Biochemist: What stands out about this site on the GNAT family N-acetyltransferase from Eubacteriales?

Structural biologist: A phenylalanine on an exposed target strand. The starting minibinder pairs a strand with its backbone and brings a helix against its ring. Every structure here is computed, and each effect on binding comes from calculation rather than experiment.

Biochemist: The target sequence is: MTGLLTCLYTDHNPQELRRELKDTLESVNDLLLLAFLDDYPVGLAHTSIRHDYVEGASTHERCAYLEAIYVDPDFRLQGIARGLTCRCEEWSHARDCRLFASDCELDNKESEDFHKSMGFQEVSRNIHFIKEIELR

The starting binder, our first baseline, is: VDIEEFRVEELREDVEDVEVSEEEKEILRRLAEILKKMAEQSKSPRMRRLLQLMVEEINEILEGEDVEDSKEFRAFLIGFIRRRRRRRRRQ

Folding the sequences together gives this model.
């Protein structure tokens, strides 16, 4: 018996994946932005509206969430990432979100510095523990 | 720098029988590269899979493959690029 996750990811239903892409691109709860220099894309950002738990937000408040952002390194220092983020904030505000949240890995200093430069406030750091159960 | 929403439009495009130009292929190559980089950094497993799928669809276009299941996304993507280029030419 093959692993269930492997079957679902690799071969199970390519049409379902394409449907999910279409649904995401049409979703009123997702924003996907492209930044262009002339005809050429140089950056991308994705923001979602989350209705479940977000660190630092109340349980009853919708929160806009910066899921991912990327700018081609050859075009950084031109305000592209700031522009993408500001457009995400405008979109979020138009949908009555009061909060805009995000996260990054603890060892990702560049992402931490980016978030702080954009006005995000650190609200939490998490340490995760795991242990094997050794019973005889 | 222009920032645009990447959303499905309902308008039909006349992209069916028209070949993809070399300029359009270069735009698609750069898009695939950015999507690929974003997939590596995205914290959402769902979004990573969708970004990877978009990269695969772009590569099929670049290789000249005619995949039946990809026709809708192909038309959307090529139409998006052509509509944007038309708007820029009027400026």
């Amino acid at each position: 018996m093959t692993g269930l996750l492997t079957c679902l990811y690799t071969d199970h239903n390519p049409q379902e994946l394409r449907r999910e892409l279409k649904d995401t691109l049409e979703s009123v709860n997702d924003l996907l932005l492209l930044a262009f220099l002339d005809d050429y894309p140089v950056g991308l950002a994705h923001t979602s509206i989350r209705h479940d738990y977000v660190e630092g937000a109340s349980t009853h408040e919708r929160c806009a969430y910066l899921e991912a952002i990327y700018v081609d390194p050859d075009f950084r220092l031109q305000g592209i990432a700031r522009g993408l983020t500001c457009r995400c904030e405008e979109w979020s505000h138009a949908r009555d979100c009061r909060l805009f949240a995000s996260d990054c890995e603890l060892d990702n200093k560049e992402s931490e510095d980016f978030h702080k430069s954009m006005g995000f406030q650190e609200v939490s750091r998490n340490i995760h523990f795991i242990k094997e159960i050794e019973l005889r | 720098v222009d920032i645009e929403e990447f959303r499905v439009e309902e308008l039909r495009e006349d992209v069916e029988d028209v070949e993809v130009s070399e300029e359009e292929k270069e735009i698609l190559r750069r898009l695939a590269e950015i999507l690929k980089k974003m997939a590596e950094q995205s914290k959402s497993p769902r979004m990573r899979r969708l970004l990877q799928l978009m990269v695969e669809e772009i590569n099929e276009i670049l290789e000249g493959e005619d995949v039946e299941d990809s026709k809708e996304f192909r038309a959307f993507l090529i139409g998006f690029i052509r509509r944007r280029r038309r708007r820029r030419r009027r400026q």

What does the binder do with V1L, M47Q and E72Q together?

Structural biologist: Predicted binding is unchanged. At the binder's tip, Leu1 keeps target Ile80 and adds Leu37. In the second helix, Gln47 hydrogen-bonds to target His46, which methionine simply touched. In the third, Gln72 gives up a salt bridge to target Lys22. Gains and losses may cancel, and the baseline stays.

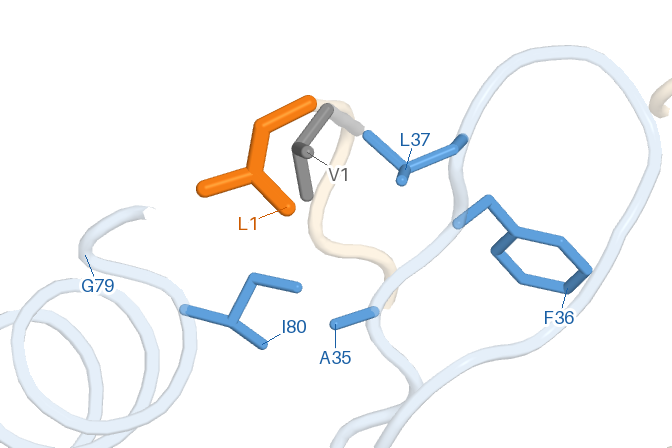
V1L near target Leu37 and Ile80, with the old side chain gray, the new one orange and target residues blue. Here and below, any dashes link polar atoms that lie close in one sampled model; the text goes by what most predictions agree on, which may be fewer bonds.

Biochemist: What about E5I, in the binder's strand?

Structural biologist: Predicted affinity is about the same. Isoleucine touches target Leu31 and Leu33 just as glutamate does, so the extra hydrophobicity seems to buy little.

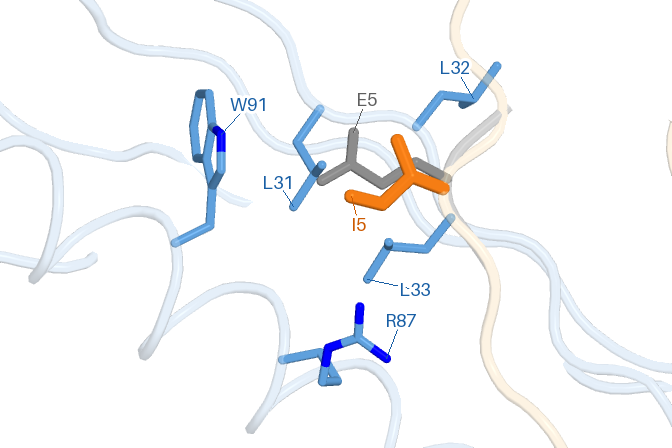
E5I beside target Leu31 and Leu33.

Biochemist: And I3N, E4L and I34M?

Structural biologist: The modelled interface deteriorates sharply. Binder Ile3 fills a largely hydrophobic pocket of target Leu33, Ala35, Gly83, Leu84 and Arg87, whereas Asn3 touches only Arg87. Leu4 keeps its strand pairing and adds target Phe36, while Met34, in the first helix, loses target Leu44. Putting a polar residue at that pocket is the likeliest cause, though it isn't isolated.

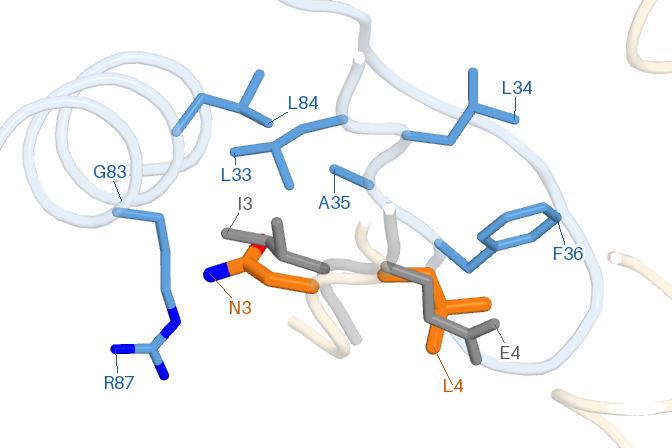
I3N and E4L with target Leu33, Ala35, Phe36, Leu84 and Arg87.

Biochemist: How does R84H fare, in the third helix?

Structural biologist: It leaves predicted binding essentially unchanged. Histidine retains arginine's contact with target Phe36 and its hydrogen bond to the Asp38 backbone. The salt bridge to target Asp39 goes, and appears dispensable.

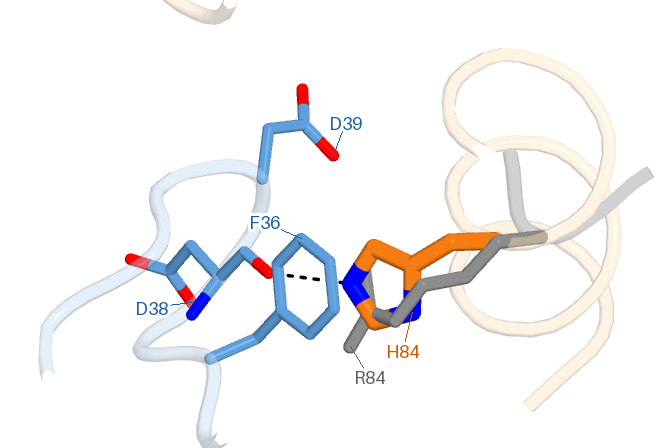
R84H beside target Phe36, Asp38 and Asp39.

Biochemist: What comes of V1F, F6Y and K37W?

Structural biologist: They are predicted to impair binding severely. Phe1 adds target Gly79 to Ile80. Tyr6 keeps target Leu32 and Leu34 and reaches Leu25, and Trp37 meets target Tyr70 as lysine did. A few contacts fade elsewhere, but nothing clearly explains so large a drop.

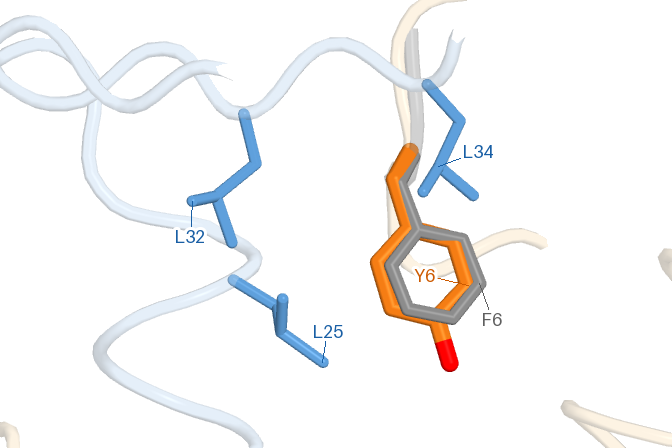
F6Y among target Leu25, Leu32 and Leu34.

Biochemist: And K37W combined with E5W and R84M?

Structural biologist: Predicted affinity is far lower. The pose shifts, with Trp5 entering the pocket that held binder Ile3, and Glu4 replacing Asp2 as the backbone partner of target Phe36. Trp37 still meets target Tyr70, while Met84 cannot keep arginine's polar bonds to target Asp38 and Asp39. The slipped strand may be responsible, but the other mutations could contribute.

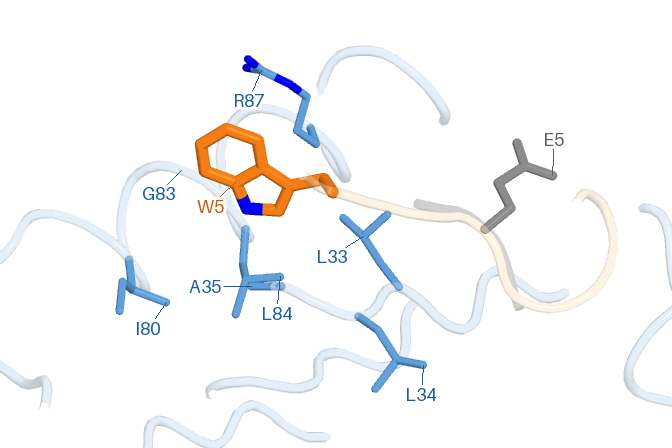
E5W near target Ala35, Gly83, Leu84 and Arg87, with the old binder laid onto the new pose.

Biochemist: What does I3L do alone?

Structural biologist: It is predicted to improve binding, and becomes the baseline. Leucine keeps target Leu33, Ala35, Leu84 and Arg87, though it loses Gly83 and a backbone hydrogen bond to Arg87. Nearby, binder Val1 gains target Ala35, Glu4 gains Phe36, and Val8 forms a backbone bond with Leu25. Leucine branches farther from the backbone than isoleucine, which may let the whole strand settle better.

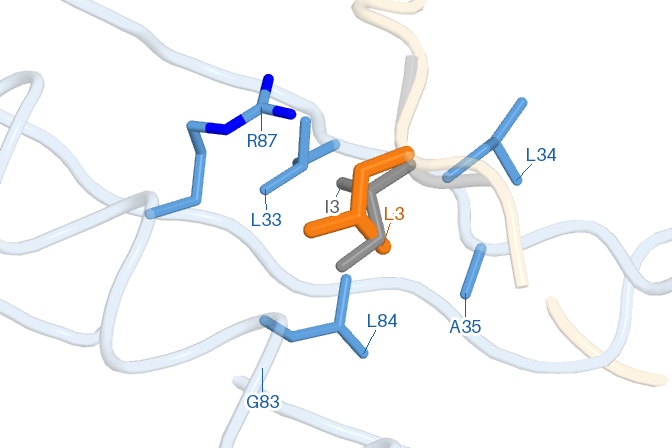
I3L among target Leu33, Ala35, Leu84 and Arg87.

Biochemist: How does E5I behave on this baseline?

Structural biologist: Here it is predicted to diminish binding greatly. Position 5 leaves target Leu31 for the pocket, pushing binder Leu3 toward target Leu37 and Ile80. The strand slips by two residues, as it does with Trp5. A hydrophobic residue here can apparently compete for the pocket, although isoleucine is tolerated alongside Ile3. We keep Glu5.

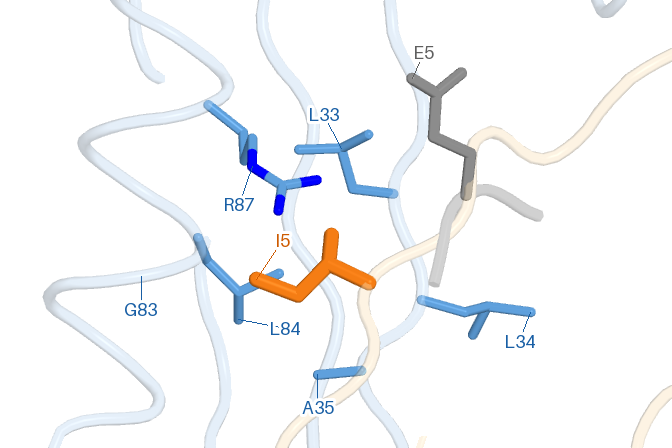
E5I near target Leu33, Ala35, Leu84 and Arg87, with the old binder laid onto the new pose.

Biochemist: What about R7Q, in the loop after the strand?

Structural biologist: Predicted binding is reduced. Arginine hydrogen-bonds to the backbone of target Glu26, Ser27 and Asp30, while glutamine finds no lasting partner. Binder Val8 also loses its bond to target Leu25. Arginine's reach and multiple hydrogen-bond donors probably secure this loop.

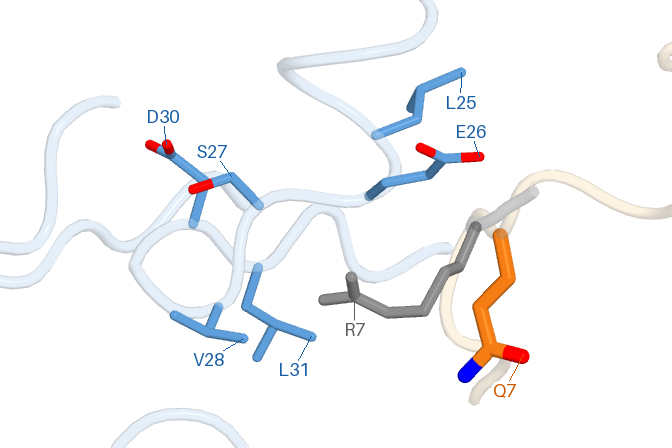
R7Q near target Glu26, Ser27 and Asp30.

Biochemist: And D2L, L3I and L50I?

Structural biologist: The modelled interface deteriorates. Leu2 preserves the backbone pairing with target Phe36. Ile3 regains its original contacts, but the neighbouring gains that came with Leu3 vanish. In the second helix, Ile50 keeps target Glu20 and Leu21 while losing Leu17 and Thr24. Reverting position 3 plausibly costs something, given its effect alone.

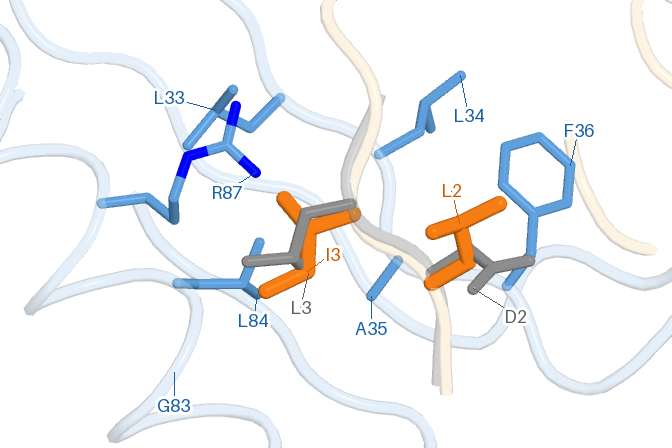
L3I and D2L with target Leu33, Ala35, Phe36, Leu84 and Arg87.

Biochemist: What happens when L50I comes with V8L and R49N?

Structural biologist: This combination is predicted to boost binding, and all three mutations join the baseline. The longer Leu8 keeps target Leu25 and Glu26 and extends to Lys22. Asn49 rests against target Leu17, which arginine only grazed, while Ile50 again gives up Leu17 and Thr24. Closer packing at 8 or 49 could explain the gain, but no single mutation can take the credit.

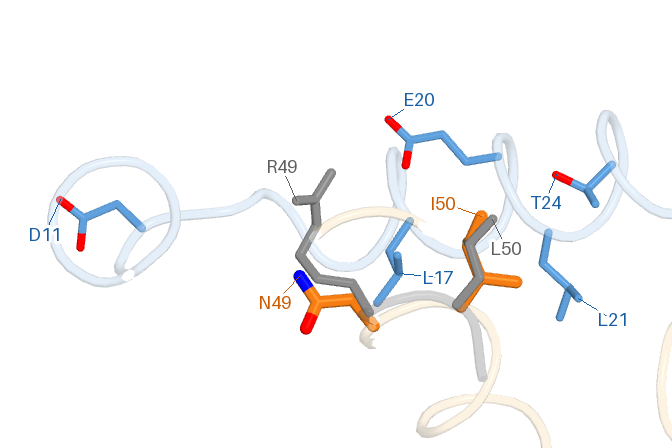
L50I and R49N beside target Leu17, Glu20, Leu21 and Thr24.

Biochemist: How about D2H, K43R and R84H?

Structural biologist: Predicted affinity holds level. His2 and His84 preserve the contacts at their positions. Arg43, in the loop between the first two helices, keeps lysine's salt bridge to target Asp103 and forms another with Glu105. That adds no evident benefit, perhaps because exposed charges are already well solvated.

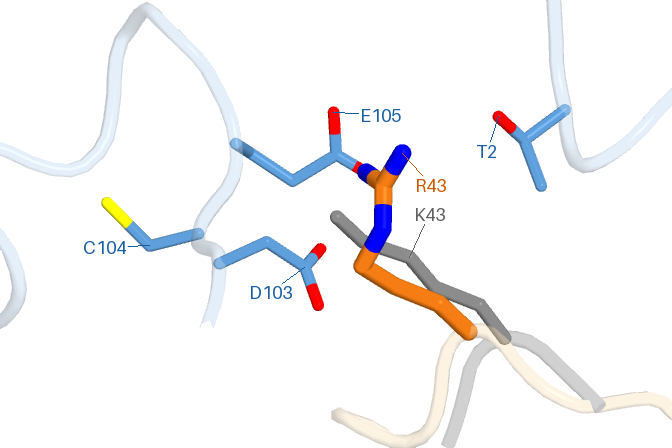
K43R near target Asp103 and Glu105.

Biochemist: What does E4A do?

Structural biologist: Predicted binding is unchanged. Alanine still pairs with the backbone of target Leu34 and touches Phe36, so glutamate's charge seems unnecessary.

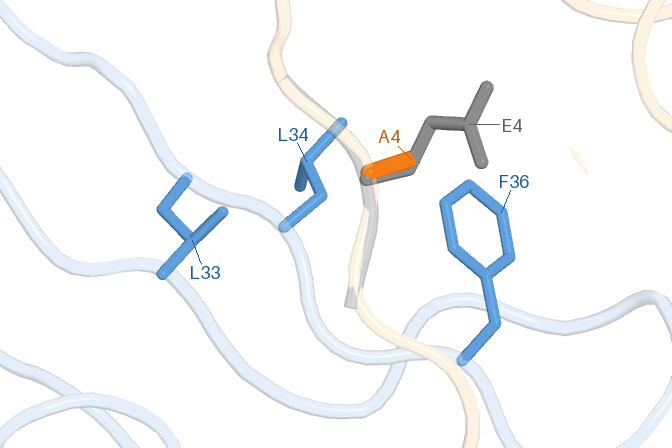
E4A beside target Leu34 and Phe36.

Biochemist: And R7Q on the current baseline?

Structural biologist: Once more, predicted affinity is lower. Arginine's bonds to the backbone of target Ser27 and Asp30 disappear, and glutamine merely brushes Leu25. The same result in two backgrounds strengthens the case for Arg7.

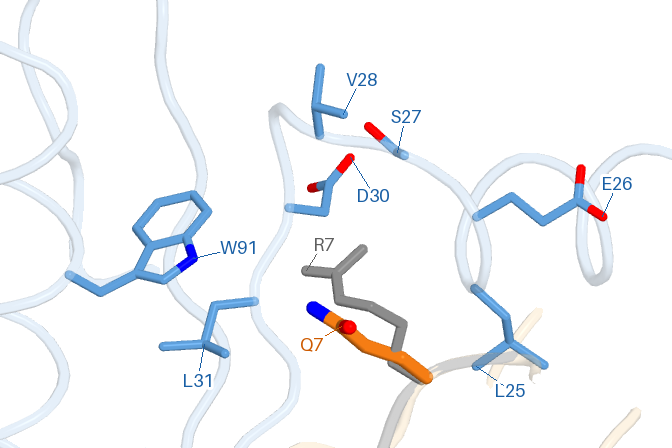
R7Q near target Leu25, Ser27 and Asp30.

Biochemist: What follows from E4Y, R46K and F80W?

Structural biologist: They are predicted to impair binding heavily. Tyr4 and Trp80 retain their contacts with target Leu34 and Phe36, but binder Arg84 loses Phe36 and Asp38, and Arg88 loses its salt bridge to Asp38. In the second helix, Lys46 fails to keep arginine's salt bridge with target Glu20. Larger rings around Phe36 may crowd the third helix, though this round cannot separate the effects.

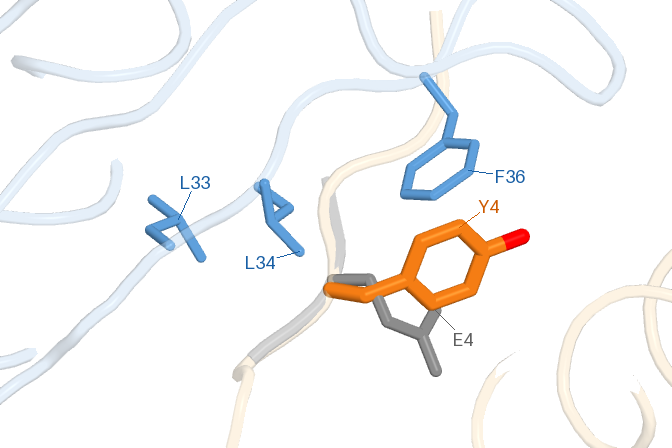
E4Y beside target Leu34 and Phe36.

Biochemist: What about E10L, farther along the loop after the strand?

Structural biologist: The modelled interface is about as good as before. Leucine removes a negative charge close to target Glu26 but makes no stable contact itself. Binder Arg46 also loses its salt bridge to target Glu20, which could offset any relief.

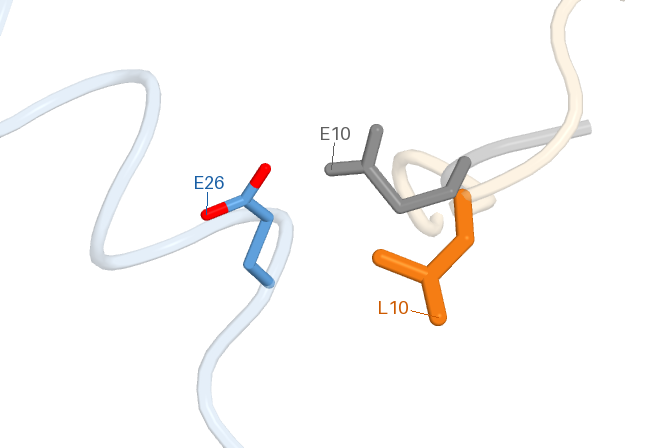
E10L near target Glu26.

Biochemist: And D2H by itself?

Structural biologist: Predicted binding stays where it is. Position 2 meets target Phe36 through a backbone hydrogen bond, which histidine supplies as readily as aspartate.

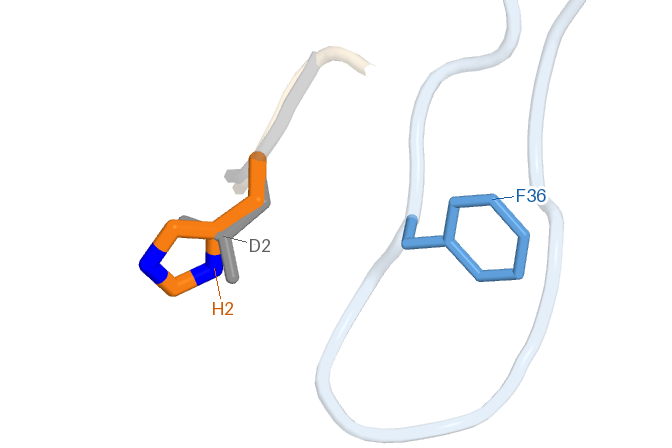
D2H beside target Phe36.

Biochemist: How does the binder take F6R, R46L and R85F?

Structural biologist: Predicted binding is drastically reduced, and the binder can no longer be placed reliably, so its new contacts are unknown. In the baseline, Phe6 lies among target Leu25, Leu32 and Leu34, an unwelcoming place for a charge. Arg46 and Arg85 form salt bridges with target Glu20 and Asp39, which leucine and phenylalanine cannot. Any of these could matter.

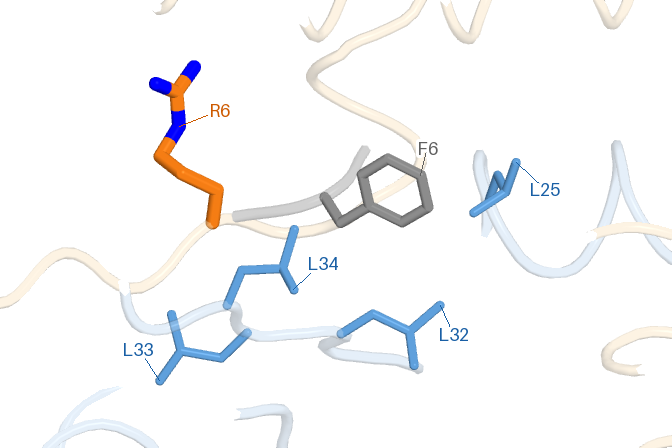
F6R near target Leu25, Leu32 and Leu34, with the variant laid onto the earlier design's pose.

Biochemist: Which design comes out best overall?

Structural biologist: The one carrying I3L, V8L, R49N and L50I. Its predicted affinity is higher than the starting binder's, and its interface is confidently modelled.

Its sequence is: VDLEEFRLEELREDVEDVEVSEEEKEILRRLAEILKKMAEQSKSPRMRNILQLMVEEINEILEGEDVEDSKEFRAFLIGFIRRRRRRRRRQ

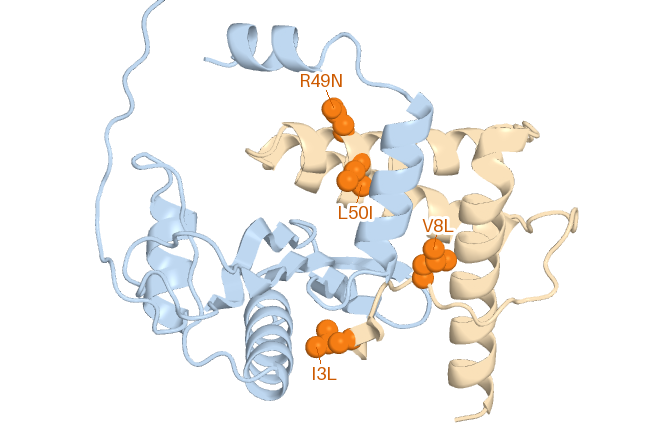
The final complex, with the target pale blue, the binder pale orange and side chains that differ from the start as orange spheres.

Biochemist: So what does this target want from a binder?

Structural biologist: The predictions favor a strand paired with target Leu32, Leu34 and Phe36, with leucine at binder position 3 filling the pocket beside Leu84 and Arg87. They favor arginine at 7 to hydrogen-bond with the target backbone, and Leu8, Asn49 and Ile50 as a set. Positions 2 and 4 seem to work mainly through their backbone, and accept histidine and alanine respectively.

The best model also keeps binder Phe6 and Phe80 against target Leu34, and hydrophobic Ile34 and Met38 against target Leu44. Binder Arg85 and Arg88 complement the acidic loop at target Asp38 and Asp39. None of those binder positions is varied alone, so their individual worth is less certain.

The predictions argue against shortening Arg7 to glutamine, and against a hydrophobic residue at 5, which can pull the strand out of register. More tentatively, they disfavor a polar residue at 3, a charge at 6, and several bulkier aromatics introduced at once.